# Mutating a minibinder against a nuclear transport factor 2 family protein

Our target is a nuclear transport factor 2 family protein from Micromonospora.

Target sequence: MTDVSDSGRRQHQDHDRVVESLRAVYLAKEGAVDLMADLFAVDGVYETMFTLPGLPTRFEGREVIRAHLRTRLGGAAAVLDTRTATLTTYPGADPEILVVSVELAGFSTGTDSDFRFTSSLGVLRIRHGEIVSYRDYPNAIGGSAAAGSVDKLGNLLIGIAQRGGS

Starting binder: MKSEFVEALKILLENAKELIEIVDEFVKNYPEEERKKLKKVVADVIESNIYPLVKIALKYYKDDEEFRERVEELKEELRKLIEEFLS

A model of the two together, with the target as the first chain:
């Protein structure tokens, strides 16, 4: 019988498990949406920062998160064949808090070339092996560049400015 | 009409300030080497999300002096913010 003698040891093991599961999400060829959503507590919160005005930034609840993640299918990720996901972790003084940096590498059919970029920085609260909150700071422009779609993003922003009407 | 673009840049800048504040508190007890490593990653993510949009704005509205001045002001604010954060 193996004793679990330290709540700090259990928290560290929970962090490692969540991080490995998160890495698997980035490498998944199928079911990534469900794999990602299932990492969250039932009432977990996902926030995506660095987004444009008028787009939702906060998603409360596992099922709301799942629905949001489904809307992202077919975007930049559709042309990126991710072969390597490297997650670097930074533990905080609060044992529930973990900062995670994600670097992705692989091949882009959007540029017909290899890519490598820091995909996101996340501030996670992990409790009982589940993500209770995930504040995501995505490198959206880096992802657009890897997908070969920076001009599309620029044109979208120009359209928003023109609709502002002043 | 161009106020929406300026407003978008302002929101991104405010989110960058928030991230910087979170990170500064998060790493206050880190060894200097690890603190610099995380701060560099943070700065890179912030700059990667904002500077290309500034470039696009200035390219397409280069003849609008009032708009250009507003965007340049935000660009300079970001530059100072990153410089202070990494110092």
């Amino acid at each position: 019988m193996t004793d679990v003698s330290d709540s700090g040891r259990r928290q560290h093991q929970d962090h490692d498990r969540v991080v490995e599961s998160l890495r698997a999400v980035y490498l998944a060829k199928e079911g990534a949406v469900d794999l990602m959503a299932d990492l969250f507590a039932v009432d977990g919160v996902y926030e995506t920062m660095f987004t444009l005005p008028g787009l939702p930034t906060r998603f409360e609840g596992r099922e709301v998160i799942r629905a949001h993640l489904r809307t992202r299918l077919g975007g930049a990720a559709a042309v990126l064949d991710t072969r390597t996901a490297t997650l670097t972790t930074y533990p905080g003084a609060d044992p529930e808090i973990l900062v995670v940096s994600v670097e992705l590498a692989g091949f882009s059919t959007g540029t017909d070339s290899d890519f490598r970029f820091t995909s996101s920085l996340g501030v996670l609260r992990i409790r009982h092996g589940e993500i209770v909150s995930y504040r995501d700071y995505p490198n959206a422009i880096g992802g657009s560049a890897a997908a070969g779609s920076v001009d599309k993003l620029g044109n979208l922003l120009i359209g928003i400015a023109q609709r502002g009407g002043s | 009409m161009k106020s929406e673009f300026v407003e978008a840049l302002k929101i991104l800048l405010e989110n960058a300030k928030e991230l910087i504040e979170i990170v500064d508190e998060f790493v206050k007890n880190y060894p200097e080497e690890e603190r610099k490593k995380l701060k560099k990653v943070v700065a890179d993510v912030i700059e990667s999300n904002i500077y290309p949009l500034v470039k696009i704005a200035l390219k397409y509205y280069k003849d609008d002096e009032e708009f250009r001045e507003r965007v340049e002001e935000l660009k300079e604010e970001l530059r100072k913010l990153i410089e202070e954060f990494l110092s």

Every structure and every change in binding that we discuss is computed, not measured.

1. With Leu12 to Phe in its first helix, the binder is predicted to hold the target about as firmly as before. The leucine rests against target Phe50, and the larger ring keeps that contact and also reaches target Thr51. There seems to be room for it, but no clear reward here, so the starting design remains our baseline.

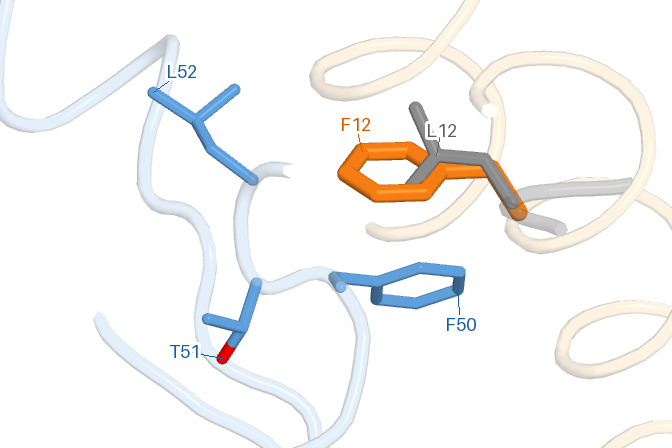
Leu12 to Phe near target Phe50, Thr51 and Leu52, with the old side chain gray, the new one orange and target residues blue. The close-ups each come from a single predicted structure, whose polar contacts are dashed; the text follows the consensus of the predictions, so the two can differ.

2. The Phe26 to Tyr variant is a weaker predicted binder than the baseline. Phe26, in the first helix, nestles among target Tyr90, Pro91, Gly92, Ile97 and Val99. A hydroxyl may be hard to bury in this largely nonpolar patch, though the variant yields no reliable structure to check.

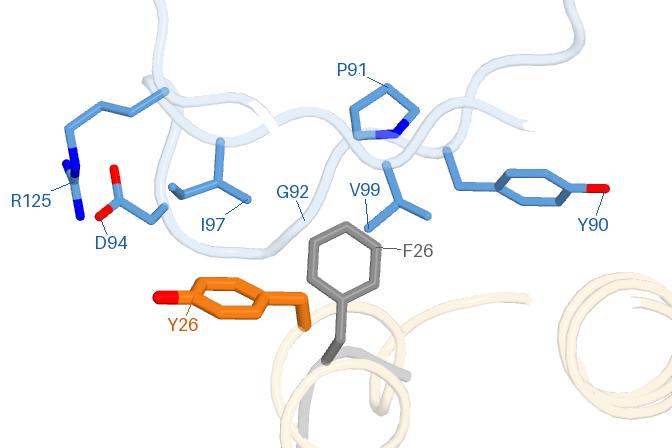
Phe26 to Tyr beside target Tyr90, Pro91, Gly92, Ile97 and Val99.

3. Computed affinity after Ala8 to Leu stands below the baseline's. This first-helix alanine lies against Pro53, in a target loop. We cannot place the variant with confidence, but leucine may simply be too large where helix and loop come so close.

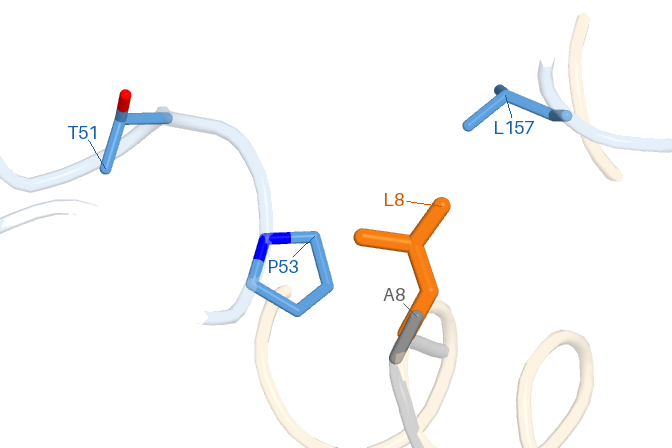
Ala8 to Leu near target Thr51, Pro53 and Leu157.

4. The Lys37 to Arg variant is expected to bind more weakly than the baseline. Lys37, in the second helix, only grazes target Thr88 and Tyr90, and arginine keeps its positive charge. With the new complex uncertain, the contacts offer no explanation.

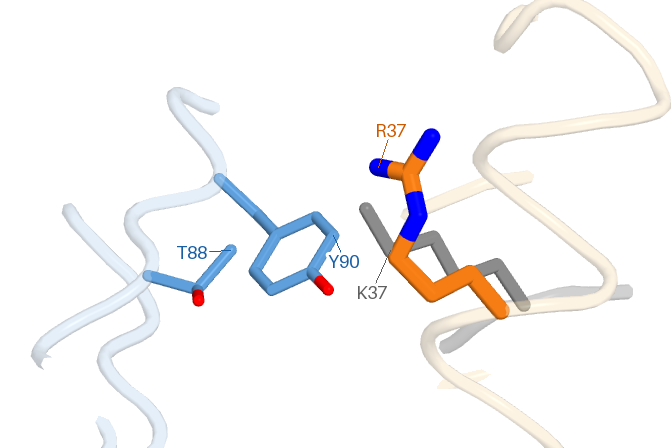
Lys37 to Arg beside target Thr88 and Tyr90.

5. Val45 to Trp is predicted to leave us with a far poorer binder. The valine points from the second helix toward target Phe50. No dependable arrangement emerges for tryptophan, and I would infer that its double ring overfills the space.

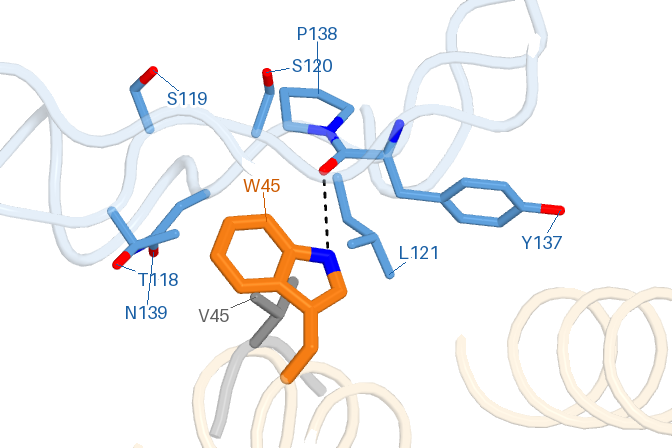
Val45 to Trp facing target Thr118, Ser120, Leu121 and Asn139.

6. With Ile46 to Leu and Tyr61 to Phe together, the modelled binder holds the target less firmly. Ile46, in the second helix, just brushes target Phe50, while Tyr61, in a loop, leans on target Ile158. One mutation moves a branch and the other removes a hydroxyl. The resulting structure is uncertain, and we cannot assign the loss to either.

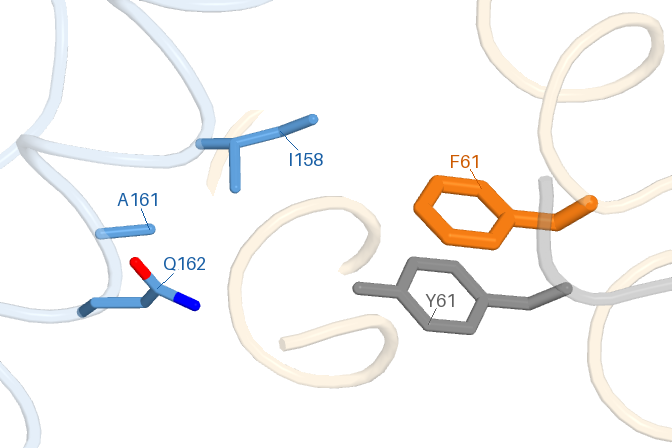
Tyr61 to Phe near target Ile158, Ala161 and Gln162.

7. The variant combining Leu12 to Phe with Ile56 to Leu is a stronger predicted binder than the baseline. Phe12 still meets target Phe50. In the second helix, Leu56 keeps isoleucine's contact with target Gly154 and adds Val150, so its shape may suit that target helix better. Elsewhere, binder Glu18 gains a hydrogen bond to target Tyr137, while binder Leu53 leaves target Leu157. Since Phe12 alone changes little, Leu56 probably contributes, perhaps jointly with it. Both enter the baseline.

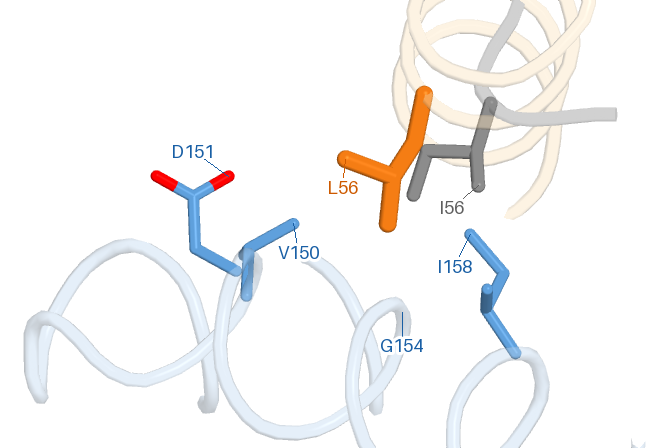
Ile56 to Leu against target Val150, Asp151, Gly154 and Ile158.

8. Predicted affinity after Met1 to Gly stands above the baseline's. At the binder's N-terminus, methionine touches target Ala161, whereas glycine makes a backbone-to-backbone hydrogen bond with target Leu157. Losing the side chain may let the flexible end come closer. We keep Gly1.

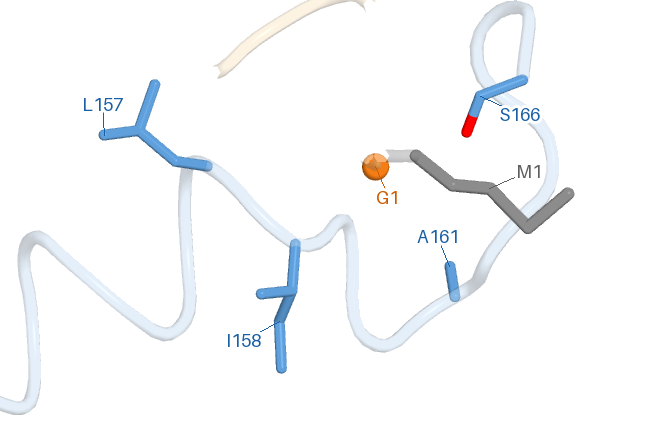
Met1 to Gly near target Leu157, Ile158, Ala161 and Ser166.

9. Reverting Phe12 to Leu is expected to give much weaker binding than the baseline. The ring now spans target Phe50 and Thr51, and leucine retains only Phe50. Binder Glu18 also loses its hydrogen bond to target Tyr137. Notice that the same two residues are about equivalent in the starting design, so the ring's value apparently depends on the other mutations. Phe12 stays.

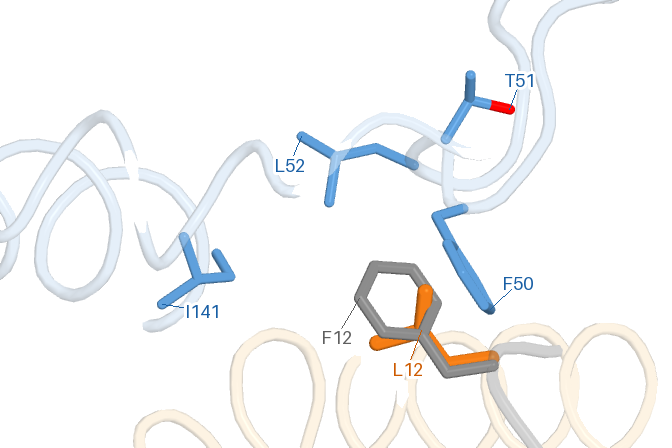
Phe12 to Leu beside target Phe50, Thr51, Leu52 and Ile141.

10. Ala8 to Gly is predicted to make the binder much poorer. Without the methyl group, this position hardly reaches target Pro53, and binder Ile11 loses that proline too. Glycine may also loosen the helix. Taken with the leucine result, this suggests that alanine is about the size that fits.

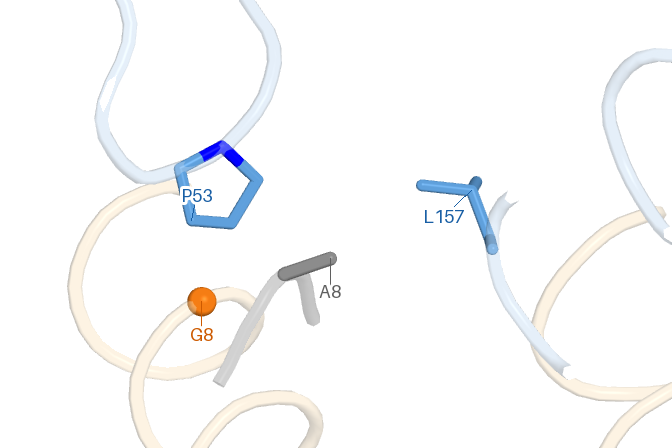
Ala8 to Gly near target Pro53 and Leu157.

11. With Pro52 to Tyr and Tyr61 to Phe, the modelled binder holds the target far less firmly. In the second helix, Tyr52 keeps proline's contact with target Ile141, adds Val150 and Gly154, and hydrogen bonds to the Val150 backbone. Phe61 only skims target Gln162. But the binder shifts, and its Ile11, Leu19 and Phe26 lose target Pro53, Leu121 and Tyr90, respectively. Local gains seem to come at a wider cost, though we cannot separate the two mutations.

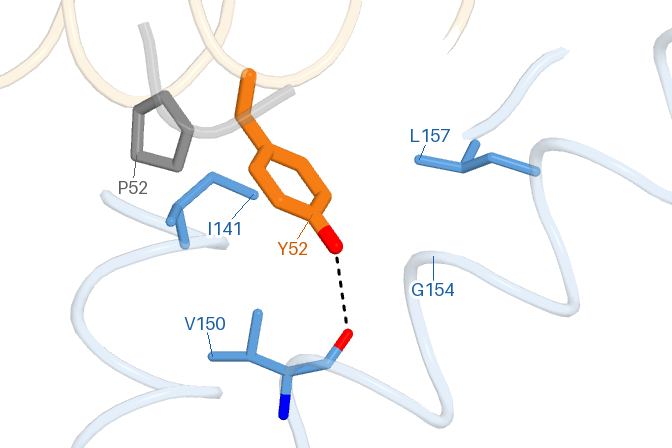
Pro52 to Tyr among target Ile141, Val150, Gly154 and Leu157.

12. The Glu18 to Gln variant is a much weaker predicted binder than the baseline. From the first helix, glutamate forms a salt bridge with target Arg135 and a hydrogen bond with target Tyr137. Glutamine, similar in size but neutral, makes neither, which suggests that the charge is what counts.

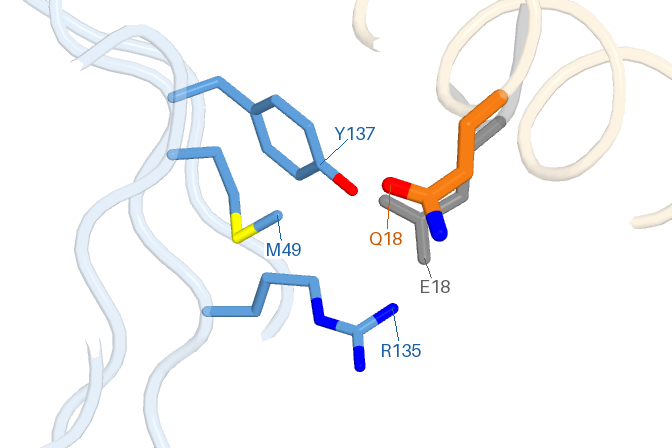
Glu18 to Gln near target Met49, Arg135 and Tyr137.

13. Computed affinity after Phe12 to Met and Tyr30 to Trp falls far below the baseline's. Methionine replaces the ring against target Phe50 and Thr51. Tyr30, in the loop after the first helix, lies against target Tyr90 and hydrogen bonds to the Pro91 backbone, and tryptophan lacks its hydroxyl. Either change could hurt, and we have no trustworthy structure to consult.

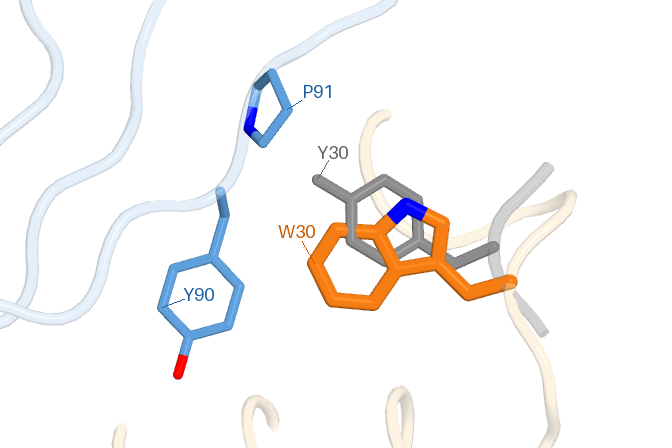
Tyr30 to Trp beside target Tyr90 and Pro91.

14. The Leu19 to Glu variant is expected to bind far more weakly than the baseline. This first-helix leucine sits against Leu121 and Tyr137 on the target's strands. The variant's position is unresolved, but burying a charge against these side chains is probably costly.

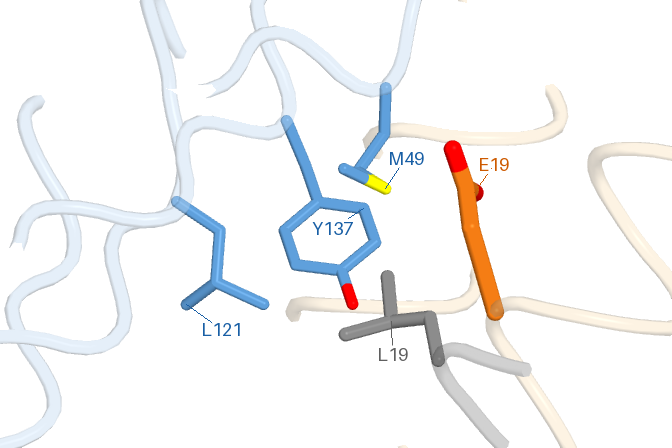
Leu19 to Glu near target Met49, Leu121 and Tyr137.

15. Glu4 to Ile is predicted to make a far better binder. Near the start of the first helix, glutamate makes only glancing contacts, while isoleucine settles against target Pro53, Leu157, Ile160 and Ala161. All are nonpolar, so a hydrophobic side chain plausibly suits them better than a charge. Binder Asn15 also gains a hydrogen bond to the backbone of target Phe50. Ile4 joins the baseline.

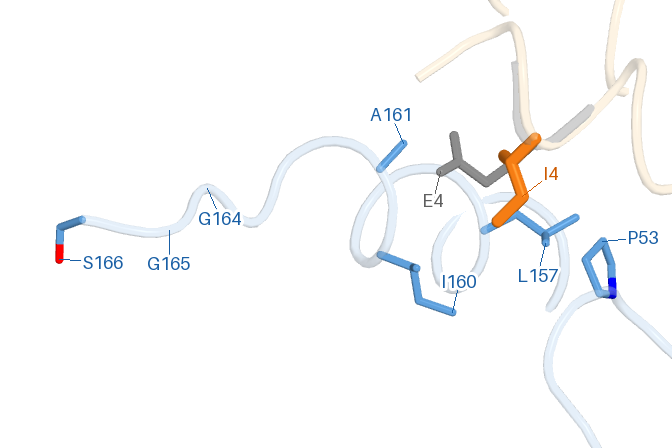
Glu4 to Ile among target Pro53, Leu157, Ile160 and Ala161.

16. With Glu7 to Arg and Ala8 to Arg, the binder is predicted to hold the target much less firmly. Both original residues touch target Pro53. Arg8 still does, but Arg7 finds no lasting partner, and binder Phe5 loses target Leu157. Crowding at position 8 would fit the leucine result, although the charge reversal at position 7 could matter too.

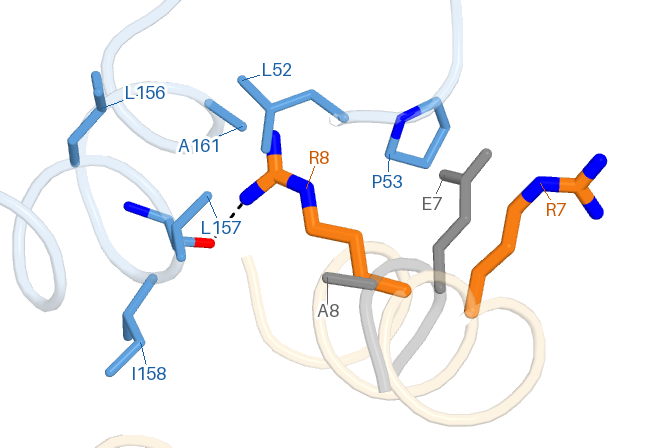
Glu7 to Arg and Ala8 to Arg near target Leu52, Pro53 and Leu157.

17. The Asn49 to Leu variant is a far weaker predicted binder than the baseline. From the second helix, asparagine hydrogen bonds to the backbone of target Pro138, Ala140 and Ile141. Leucine still touches target Phe50 and Ile141 but cannot make those bonds, probably leaving polar backbone groups without a partner.

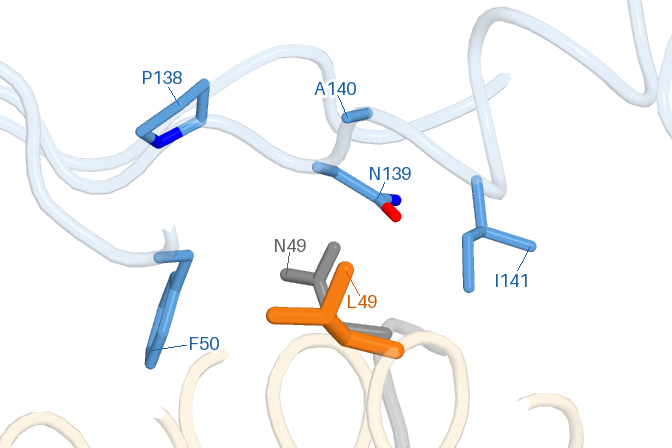
Asn49 to Leu beside target Phe50 and Pro138 through Ile141.

18. Predicted affinity after Ser48 to Gly stands above the baseline's. This second-helix serine only brushes target Asn139, Ile141 and Gly142, while glycine forms a backbone-to-backbone hydrogen bond with Gly142. Binder Val41 also picks up target Ser101 and Leu121, although its neighbour Val42 loses Leu121. Removing the side chain may allow a closer approach, and we keep Gly48.

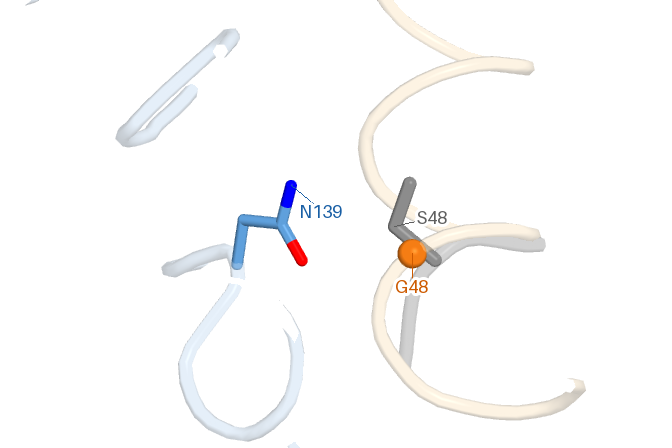
Ser48 to Gly next to target Asn139.

Our best design therefore carries Met1 to Gly, Glu4 to Ile, Leu12 to Phe, Ser48 to Gly and Ile56 to Leu. Its interface is modelled with confidence, and its predicted binding is far stronger than at the start.

Final binder: GKSIFVEALKIFLENAKELIEIVDEFVKNYPEEERKKLKKVVADVIEGNIYPLVKLALKYYKDDEEFRERVEELKEELRKLIEEFLS

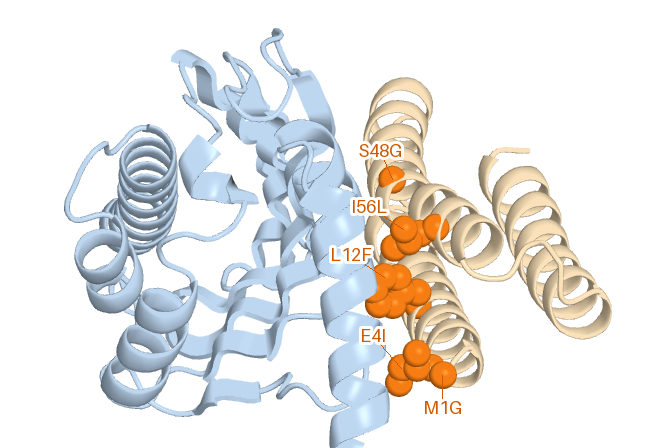
The final complex, with the target pale blue, the binder pale orange and side chains that differ from the start as orange spheres.

So what does this target want? The predictions favor nonpolar side chains of well-matched size: binder Ile4 and Ala8 around target Pro53, Phe12 against target Phe50, Leu19 against target Tyr137, and probably Leu56 along the target helix at Val150 and Gly154. Binder Phe26 and Tyr30 cover the patch around target Tyr90.

They also favor specific polar partners: a negative charge at binder position 18 for target Arg135, and an amide at position 49 for the target backbone at Pro138, Ala140 and Ile141. Glycine is favored at binder positions 48 and 1, apparently by letting the backbones meet, although Gly1 is not among the final model's clear contacts.

On the binder, the predictions argue against extra bulk at 8 or 45, glycine at 8, a hydroxyl at 26, arginine at 37 and a negative charge at 4 or 19. Above all, they favor adding nonpolar contact where there is room while keeping the interactions of Glu18 and Asn49 intact.